# Residue Replacements in an Antibody Fv Directed at a Bacterial Capsular Biosynthesis Protein

The target is a bacterial capsular biosynthesis protein, or possibly one domain of it: MMDSFKEGGKKFVFDIDGVIALKREDLDYSQAQPNEKMIRIINALHDMGNTIALFTARGYVTGIDWSDVTKDQMERWGVKYDKLIMGKPNADYYVDDKNLNVEQLYDIFEE

The starting antibody Fv, numbered sequentially along each chain, is: VH: EVQLVESGGGLVQPGKSLKLSCEASGFTFRLFNMHWVRQAPGRGLESVAYINDDGSDTKYADAVKGRFTVSRDNAKNLLFLQMNILKSEDTAMYYCARLLDSRPYWGQGTMVTVSS VL: DIQMTQSPSSLPASLGDRVTINCQASQDIGSLVNWYQQKPGKAPKLLIYYADRLADGVPSRFSGSGSGRDSSFTISSLESEDIGSYYCQQSAKALRTFGPGTKLEIK

Here is the predicted structure of the unmutated complex.
């Protein structure tokens, strides 16, 4: 797994809340705090020559445009990414055959 | 160093058109939403237009809807404002801005005067 | 669109005074309000973001508060360099909107 990532040229799509940002129960995303472990992993993946997209449900329920709050956080937290995609449907579960969960990434990067 | 440099302002007659440009440098332009904000002489700040990072979404103030068009060229780091059917009330300093809440950047502005 | 109102429109004050400017949004914007200072002939300068956070390099005499529709901006002890116009700005919607401004004058 790690050796494949080191070759670069892969495309990763990351969620934000619960992944790059610590999970919150309210919908005020201006209060979000960085997940430093995951940010180190994302930046390492990007430095290896991978493409990083961010895909978030922020604002799906409320219709508030959180894109600039999110971009501000990514810049302040030093997250290396290539594209922010809004409009991820809010859901209780995401099921995908290409999925990596947070703990798998921690294990791969020994965090 | 972040820079936003507007150009294309000037004196123009009512009913005519003018195109403003803004050249961005010092940041990854294609990742950020951009804004045009204007200020009439002696007046307050007024948002004119918004365009998202890839240009797929635009918003306009009611006063300019149907007359102004915002666009961007991410390969050249350029933001544009096409202003059609200009009116005297469009006379203002026009600012190009990146309005991230904690780290906004503003250009110096370009003056548009609409007068007969 | 979100309308922003701001009071007072003009604020004469003496050096050392505590100065407060109020802002109200036409709908709930949470804490998504910023405060700018503008000097004549200059682009606006950010002072406060997210209602109560001090922007980098801004003196601690500046502060803000607010949630919902209402927010306020305070200068704890007015200095001569604080002369200028002050604007609140909502960031809850893509098209940002500004309050009409408060002209702060020393006297």
């Amino acid at each position: 797994m790690m050796d494949s990532f080191k070759e670069g040229g892969k495309k990763f799509v990351f969620d934000i809340d619960g992944v790059i940002a610590l999970k919150r129960e309210d919908l005020d995303y201006s209060q979000a705090q960085p997940n430093e472990k995951m940010i180190r992993i994302i930046n390492a993946l990007h430095d290896m020559g991978n493409t990083i997209a961010l895909f978030t449900a922020r604002g799906y329920v409320t219709g508030i445009d959180w894109s600039d709050v999110t971009k501000d956080q990514m810049e302040r937290w030093g997250v290396k990414y290539d594209k922010l995609i809004m409009g991820k449907p809010n859901a209780d579960y995401y099921v995908d055959d290409k999925n990596l969960n947070v703990e798998q990434l921690y294990d791969i990067f020994e965090e | 160093e972040v820079q936003l440099v507007e150009s294309g302002g000037g004196l123009v007659q009512p009913g005519k058109s003018l195109k403003l440009s803004c050249e961005a440098s010092g940041f990854t332009f294609r990742l950020f939403n951009m804004h045009w904000v204007r200020q009439a002489p002696g007046r307050g700040l007024e948002s004119v237009a918004y365009i998202n990072d890839d240009g797929s979404d635009t918003k306009y103030a009611d006063a300019v809807k149907g007359r102004f068009t915002v666009s961007r060229d991410n390969a050249k780091n350029l933001l544009f404002l096409q202003m059609n059917i200009l009116k005297s009330e469009d006379t203002a300093m026009y600012y190009c801005a990146r309005l991230l809440d904690s780290r906004p950047y503003w250009g110096q502005g370009t003056m548009v005067t609409v007068s007969s | 669109d979100i309308q922003m109102t701001q009071s007072p429109s003009s604020l004469p004050a003496s050096l050392g005074d505590r100065v407060t400017i109020n802002c109200q949004a036409s709908q709930d914007i949470g804490s998504l309000v910023n405060w700018y200072q503008q000097k004549p002939g200059k682009a606006p300068k950010l002072l406060i973001y997210y209602a109560d956070r001090l922007a980098d390099g801004v003196p601690s005499r500046f502060s803000g508060s607010g949630s919902g529709r209402d927010s306020s901006f305070t200068i704890s002890s007015l200095e001569s360099e604080d002369i200028g116009s002050y604007y609140c700005q909502q960031s809850a919607k893509a098209l940002r909107t500004f309050g009409p401004g408060t002209k702060l004058e020393i006297k």

All structures here, and all verdicts on whether binding is strengthened, weakened or maintained, come from computation rather than measurement.

## Trial 1. Heavy N33→R

With the starting design as the reference, heavy N33→R in CDR-H1 is disfavored by the calculation. The asparagine hydrogen-bonds to target S67 and D68 and rests against D68 and K71, all helical residues. Arginine keeps the bond to S67 and forms salt bridges with target D65 and D68, but leaves K71. Elsewhere, heavy R103 pairs with target D72, and light K93 bonds to the backbone of target G63. The added charge pairing may not repay the cost of accommodating a much longer side chain.

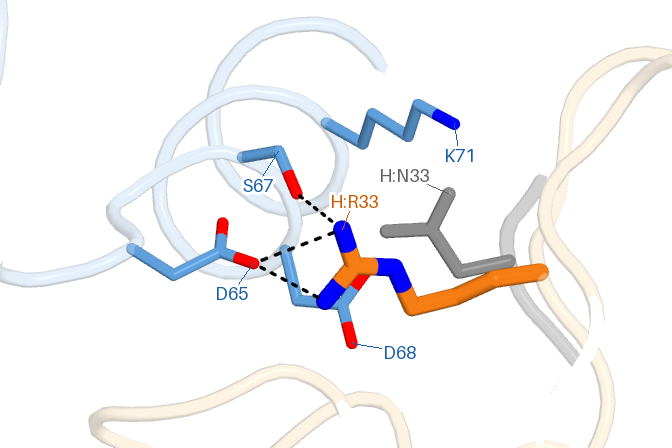
Heavy N33→R is shown with the old side chain in gray, the new one in orange, and target D65, S67, D68 and K71 in blue. Only one of the repeated predictions is pictured each time, with dashes for its possible hydrogen bonds; the text goes by what most predictions agree on, which may be fewer bonds.

## Trial 2. Heavy F32→Y and L100→D

Combining heavy F32→Y in CDR-H1 with heavy L100→D in CDR-H3 is predicted to be severely damaging. In the reference, the phenylalanine lies against target K71, and the leucine covers target D68, K71 and D72. The variant cannot be placed reliably on the target. An aspartate facing acidic D68 and D72 is a plausible source of repulsion, but its effect cannot be separated from that of the tyrosine.

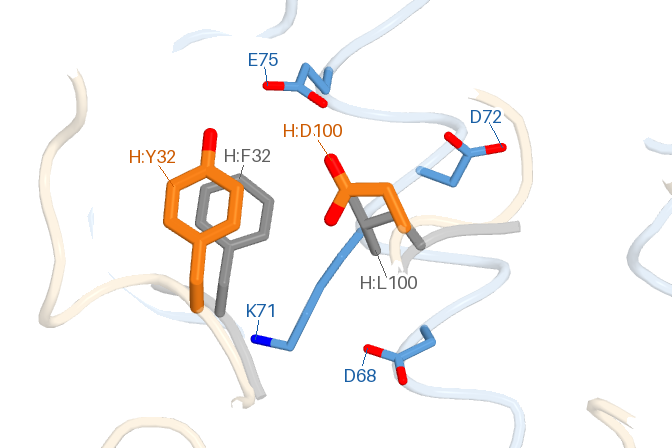
Heavy F32→Y and L100→D are laid onto the reference pose beside target D68, K71, D72 and E75.

## Trial 3. Heavy N33→D

Heavy N33→D is predicted to be damaging. Asparagine's hydrogen bonds to target S67 and D68 give way to an uncertain binding geometry. Aspartate is nearly the same size, but exchanges a hydrogen-bond donor for a negative charge, which probably sits poorly beside D68.

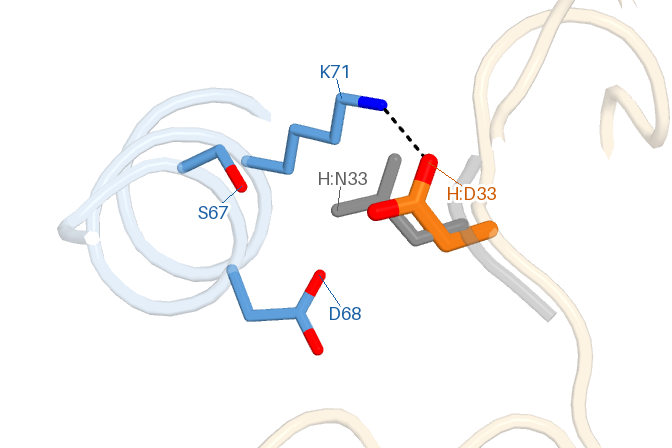
Heavy N33→D appears with target S67, D68 and K71.

## Trial 4. Light S31→Q

Light S31→Q, in CDR-L1, is predicted to be tolerated, and the reference is unchanged. Serine only grazes target D28 and S30, whereas the longer glutamine reaches target Q31 and hydrogen-bonds to it. That bond may be worth little more than the interactions with water that it displaces.

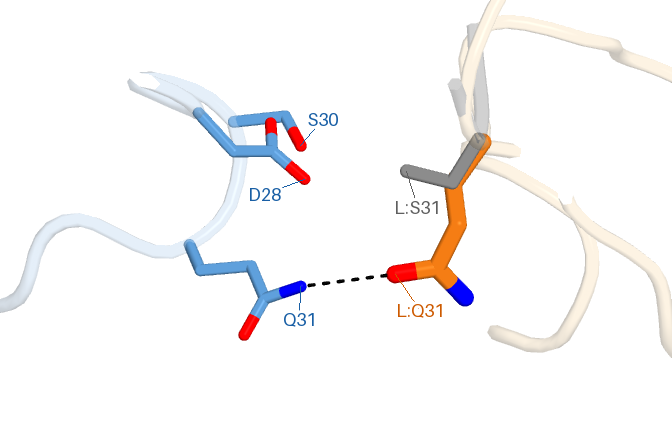
Light S31→Q is drawn near target D28, S30 and Q31.

## Trial 5. Heavy R30→G

The CDR-H1 replacement heavy R30→G is neither favored nor disfavored by the calculation, and is not retained. Arginine engages target D82 through a salt bridge and a hydrogen bond to its backbone, while glycine makes no lasting contact. Meanwhile, heavy F32 settles against target E75, and light K93 bonds to the backbone of target G63. Either these gains offset the loss or the arginine contributes little.

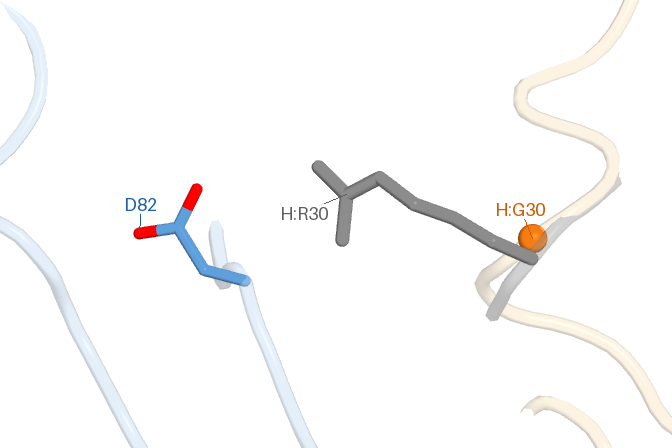
Heavy R30→G is shown beside target D82.

## Trial 6. Heavy N33→Q and L100→K

Heavy N33→Q and heavy L100→K, made together, are strongly disfavored by the calculation. Both original residues lie against target D68 and K71, and no dependable arrangement of the complex emerges once they are replaced. Glutamine may carry the amide too far for the original hydrogen bonds, and lysine brings a positive charge toward K71. The trial isolates neither effect.

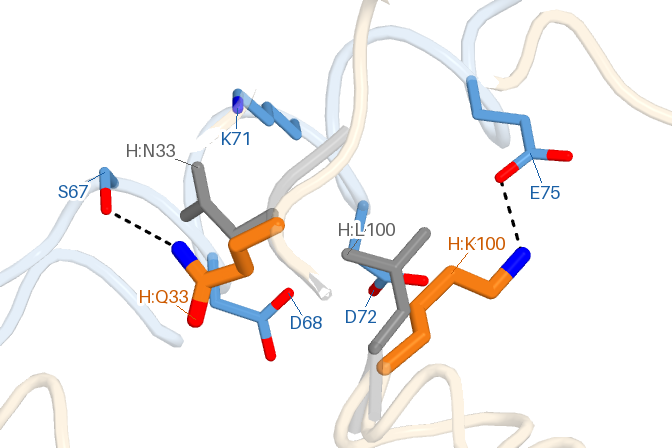
Heavy N33→Q and L100→K appear with target S67, D68, K71, D72 and E75.

## Trial 7. Heavy R30→G and D53→F

Pairing heavy R30→G with heavy D53→F in CDR-H2 is predicted to be highly damaging. The replacements remove the side chains that form salt bridges with target D82 and K71, respectively, and the variant's position on the target is unresolved. Since the glycine alone is tolerated in trial 5, the loss points to the phenylalanine, by itself or in combination. A bulky, uncharged ring is presumably a poor substitute for the carboxylate that pairs with K71.

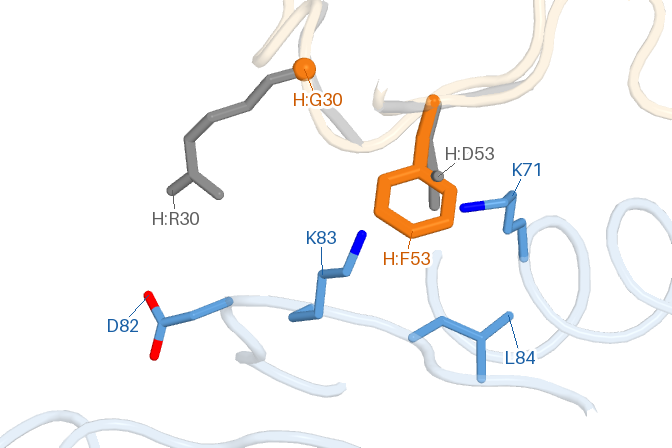
Heavy R30→G and D53→F are superimposed on the reference pose with target K71, D82, K83 and L84.

## Trial 8. Heavy D101→S

Heavy D101→S, in CDR-H3, is strongly favored by the calculation, and this variant becomes the reference. Aspartate only brushes target V69, and serine has no persistent target contact, so direct interactions do not explain the gain. Elsewhere, light R53 is no longer close to the like charge of target R76. Light K93 also bonds to the backbone of target G63, although that bond appears without overall benefit in trials 1 and 5. One reasonable inference is that removing a negative charge eases the loop's approach to a target helix bearing D68, D72 and E75.

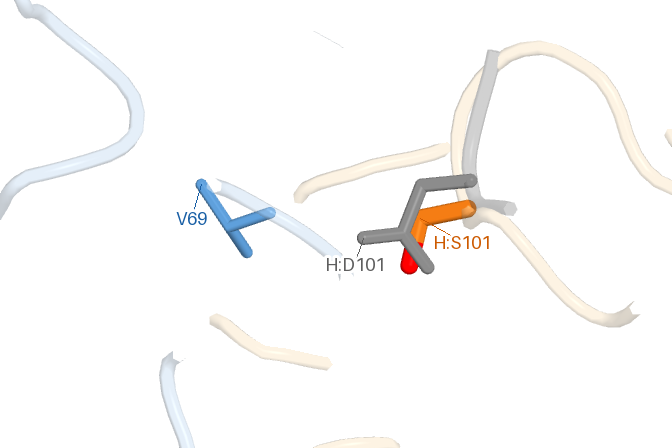
Heavy D101→S is drawn next to target V69.

## Trial 9. Light R96→Q

In CDR-L3, light R96→Q is predicted to be tolerated, though it is not carried forward. The salt bridge to target D68 becomes a hydrogen bond with the same residue. Heavy L100 gains contact with target K71, while heavy N33 stops resting against D68. A neutral donor appears able to serve here about as well as a charged one.

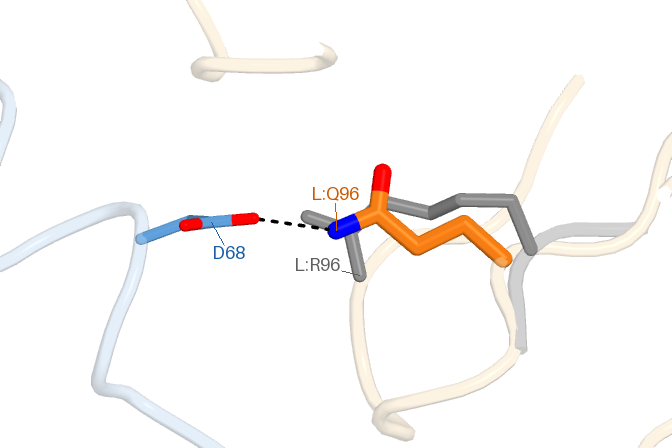
Light R96→Q is shown with target D68.

## Trial 10. Heavy N33→I

Heavy N33→I is strongly disfavored by the calculation. The branched, nonpolar side chain cannot reproduce asparagine's hydrogen bonds to target S67 and D68, and the modelled complex is too uncertain for new contacts to be assigned. Taken with the arginine, aspartate and glutamine variants, this suggests a position suited to a short, neutral, polar side chain.

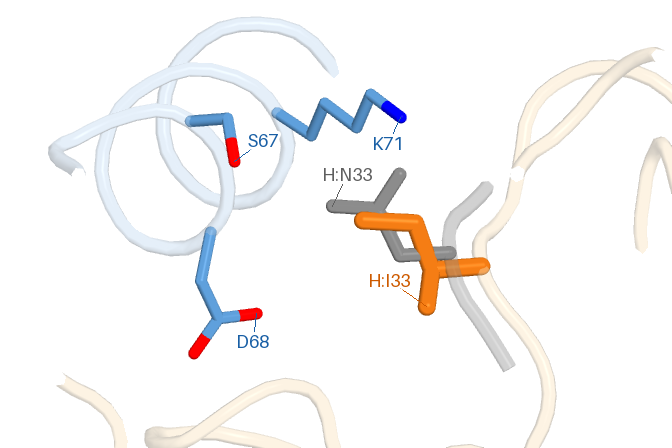
Heavy N33→I appears beside target S67, D68 and K71.

## Trial 11. Heavy F32→D and light L32→F

Heavy F32→D, together with light L32→F in CDR-L1, is predicted to be damaging. In the reference, heavy F32 lies against target K71 and E75, and aspartate trades that packing for a negative charge near E75. The new light-chain phenylalanine keeps leucine's contact with target W66 and extends to target I64. Neighbouring contacts also shift, with heavy S102 gaining a backbone bond to target D72 and heavy N33 losing its packing against target D68. Repulsion from E75 is the likelier cause of the loss, but neither replacement is tested alone.

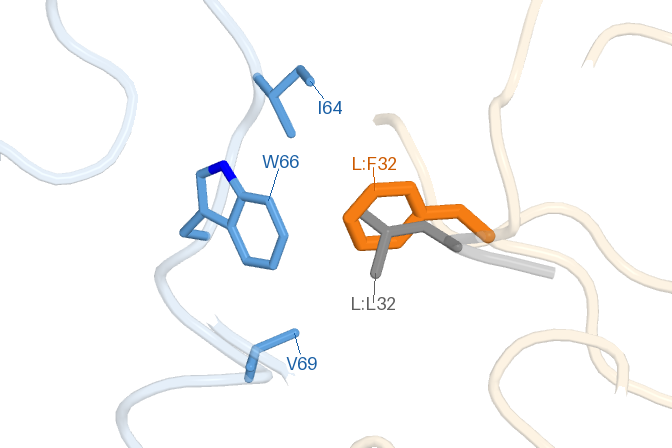
Light L32→F is drawn with target I64, W66 and V69.

## Trial 12. Light L32→Y and K93→R

Light L32→Y and the CDR-L3 replacement light K93→R are jointly predicted to be severely damaging. Tyrosine preserves the contact with target W66, meets target S30 and hydrogen-bonds to target D28. Arginine loses lysine's bond to the backbone of target G63 and finds no stable partner. Across the interface, heavy N33 loses its bond to target S67, and heavy L100 shifts from target D68 toward K71 and E75. The pair may therefore disturb the seating of the heavy chain, though the share of each is unknown.

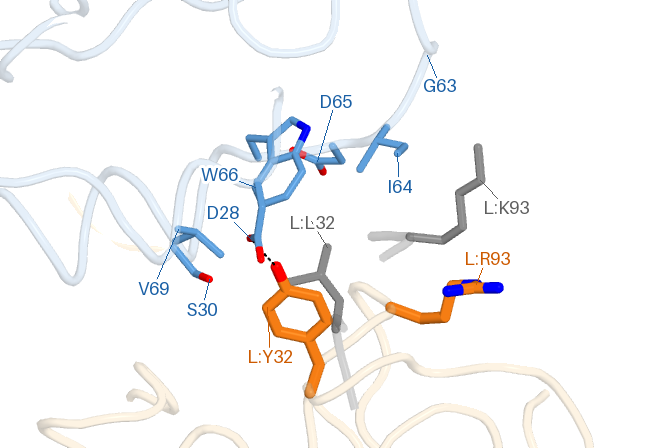
Light L32→Y and K93→R are shown among target D28, S30, G63, I64, D65, W66 and V69.

## Trial 13. Light A94→Q

Light A94→Q, in CDR-L3, is predicted to be neutral, so the reference stands. Alanine makes only marginal contact with D65 in a target loop, while glutamine lies against it. There seems to be room for a larger side chain, but little reward for filling it.

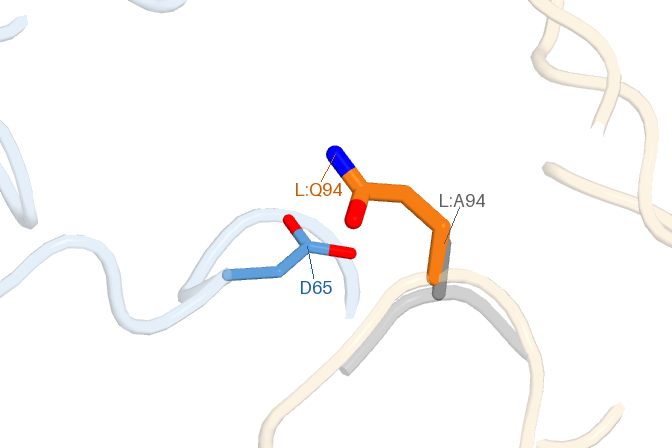
Light A94→Q appears next to target D65.

## Trial 14. Light A94→G

Light A94→G is predicted to be advantageous and joins heavy D101→S in the reference. Alanine's slight contact with target D65 disappears, but light R96 now forms a salt bridge with that aspartate. Heavy L100 gains contact with target K71, whereas heavy N33 loses its packing against target D68 and light K93 its bond to target G63. Glycine permits backbone conformations that are unfavorable for alanine and glutamine, which may let the loop position light R96 better.

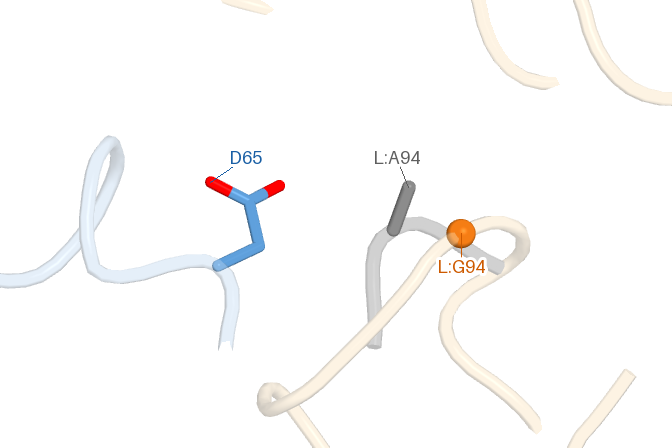
Light A94→G is drawn beside target D65.

## Trial 15. Light G30→Y and S31→N

The adjacent CDR-L1 replacements light G30→Y and light S31→N are favored by the calculation, and both enter the reference. Glycine scarcely reaches target I64, but tyrosine spreads across T62, I64 and W66 of the target loop, a largely nonpolar surface suited to an aromatic ring. Asparagine turns serine's glancing approach to target D28 and S30 into hydrogen bonds. Light K93 also comes to rest on target I64. Both the packing and the polar bonds plausibly help, and the credit belongs to the pair.

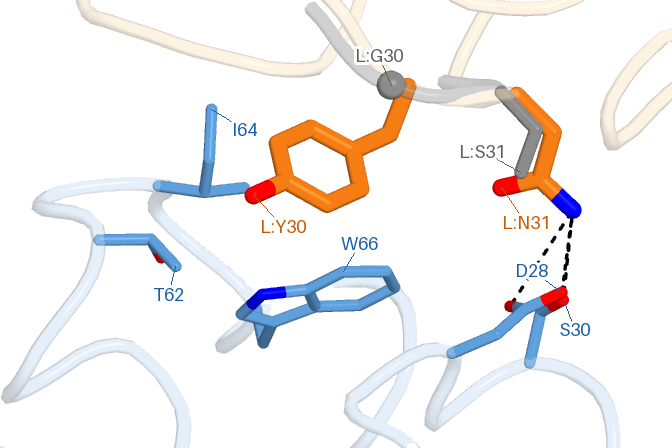
Light G30→Y and S31→N are shown with target D28, S30, T62, I64 and W66.

## Trial 16. Heavy L99→K

Heavy L99→K, in CDR-H3, is strongly disfavored by the calculation. Leucine has only a faint contact with target D68, and lysine forms no lasting one despite its complementary charge. Heavy N33 gains contact with target K71, but heavy L100 leaves D68 and K71, and heavy R103 loses the salt bridge it makes with target E75 in the reference. The leucine probably supports the loop conformation that presents its neighbours to the target.

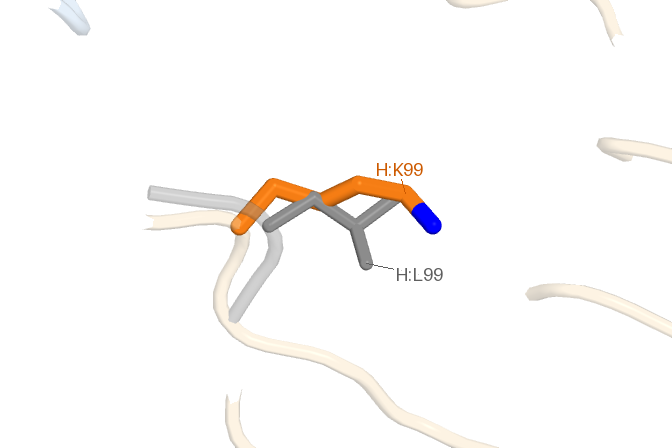
Heavy L99→K is shown with no target residue near enough to be drawn.

## Trial 17. Heavy H35→Y

Heavy H35→Y, in CDR-H1, is predicted to be tolerated and does not displace the reference. Histidine hardly meets target D68, whereas tyrosine hydrogen-bonds to it, and heavy N33 takes over contact with target K71 from heavy L100. However, light Y30 parts from target W66, and light Y50 loses a hydrogen bond to target D72. The gains and losses appear to cancel.

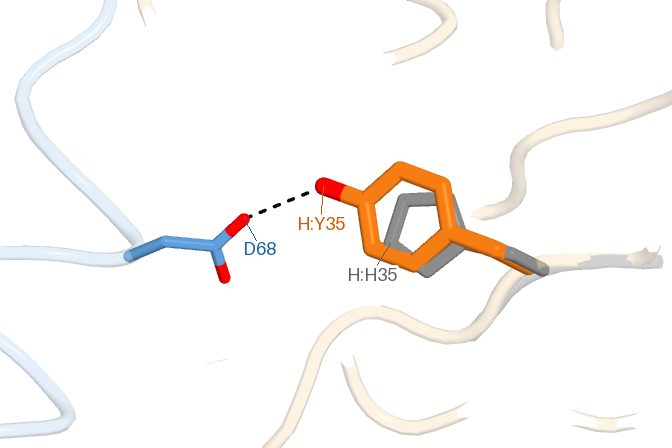
Heavy H35→Y appears with target D68.

## The resulting design and the target's preferences

The best design carries heavy D101→S with light G30→Y, S31→N and A94→G, and the calculation strongly favors it over the start. Its interface is predicted with confidence, and its sequence is: VH: EVQLVESGGGLVQPGKSLKLSCEASGFTFRLFNMHWVRQAPGRGLESVAYINDDGSDTKYADAVKGRFTVSRDNAKNLLFLQMNILKSEDTAMYYCARLLSSRPYWGQGTMVTVSS VL: DIQMTQSPSSLPASLGDRVTINCQASQDIYNLVNWYQQKPGKAPKLLIYYADRLADGVPSRFSGSGSGRDSSFTISSLESEDIGSYYCQQSAKGLRTFGPGTKLEIK

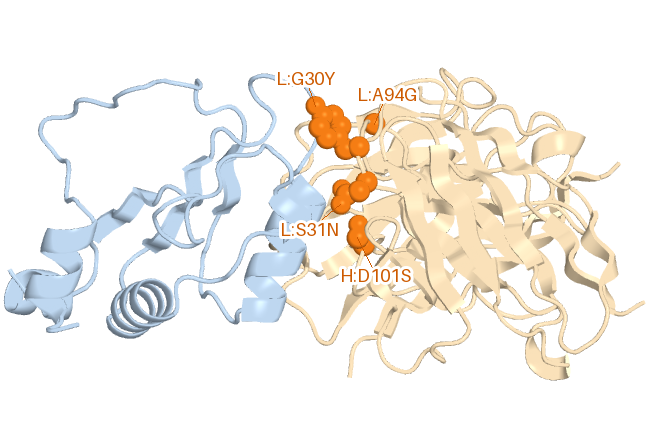
The whole final complex is shown with the target in pale blue, the binder in pale orange and the side chains that differ from the start as orange spheres.

The predictions favor a binder that complements the mostly acidic target helix from S67 to E75. Positive side chains pair with the acids in and beside it: heavy R98 and R103 with target E75, and light R96 with target D65 and D68. Heavy S102 and light Y50 hydrogen-bond to target D72, and a short, neutral amide at heavy 33 serves target S67 and D68. Target K71 appears to call for an acid at heavy 53, with nonpolar packing from heavy F32 and L100. Heavy L31 and R30 extend the interface to target Y81 and D82, although the arginine seems dispensable.

In the light chain, the predictions favor an aromatic ring at position 30 against target T62, I64 and W66, together with asparagine at 31 facing target D28 and S30. Leucine remains at light 32 against W66, and glycine is preferred at light 94.

The calculations argue against aspartate at heavy 33 or 101, a long or nonpolar side chain at heavy 33, and lysine at heavy 99. Paired replacements cast similar, less certain doubt on an acid at heavy 32, either charge at heavy 100, and an aromatic ring at heavy 53 or light 32. An added salt bridge or hydrogen bond does not by itself ensure better predicted binding, and residues with little direct contact can matter greatly, probably through charge and loop shape.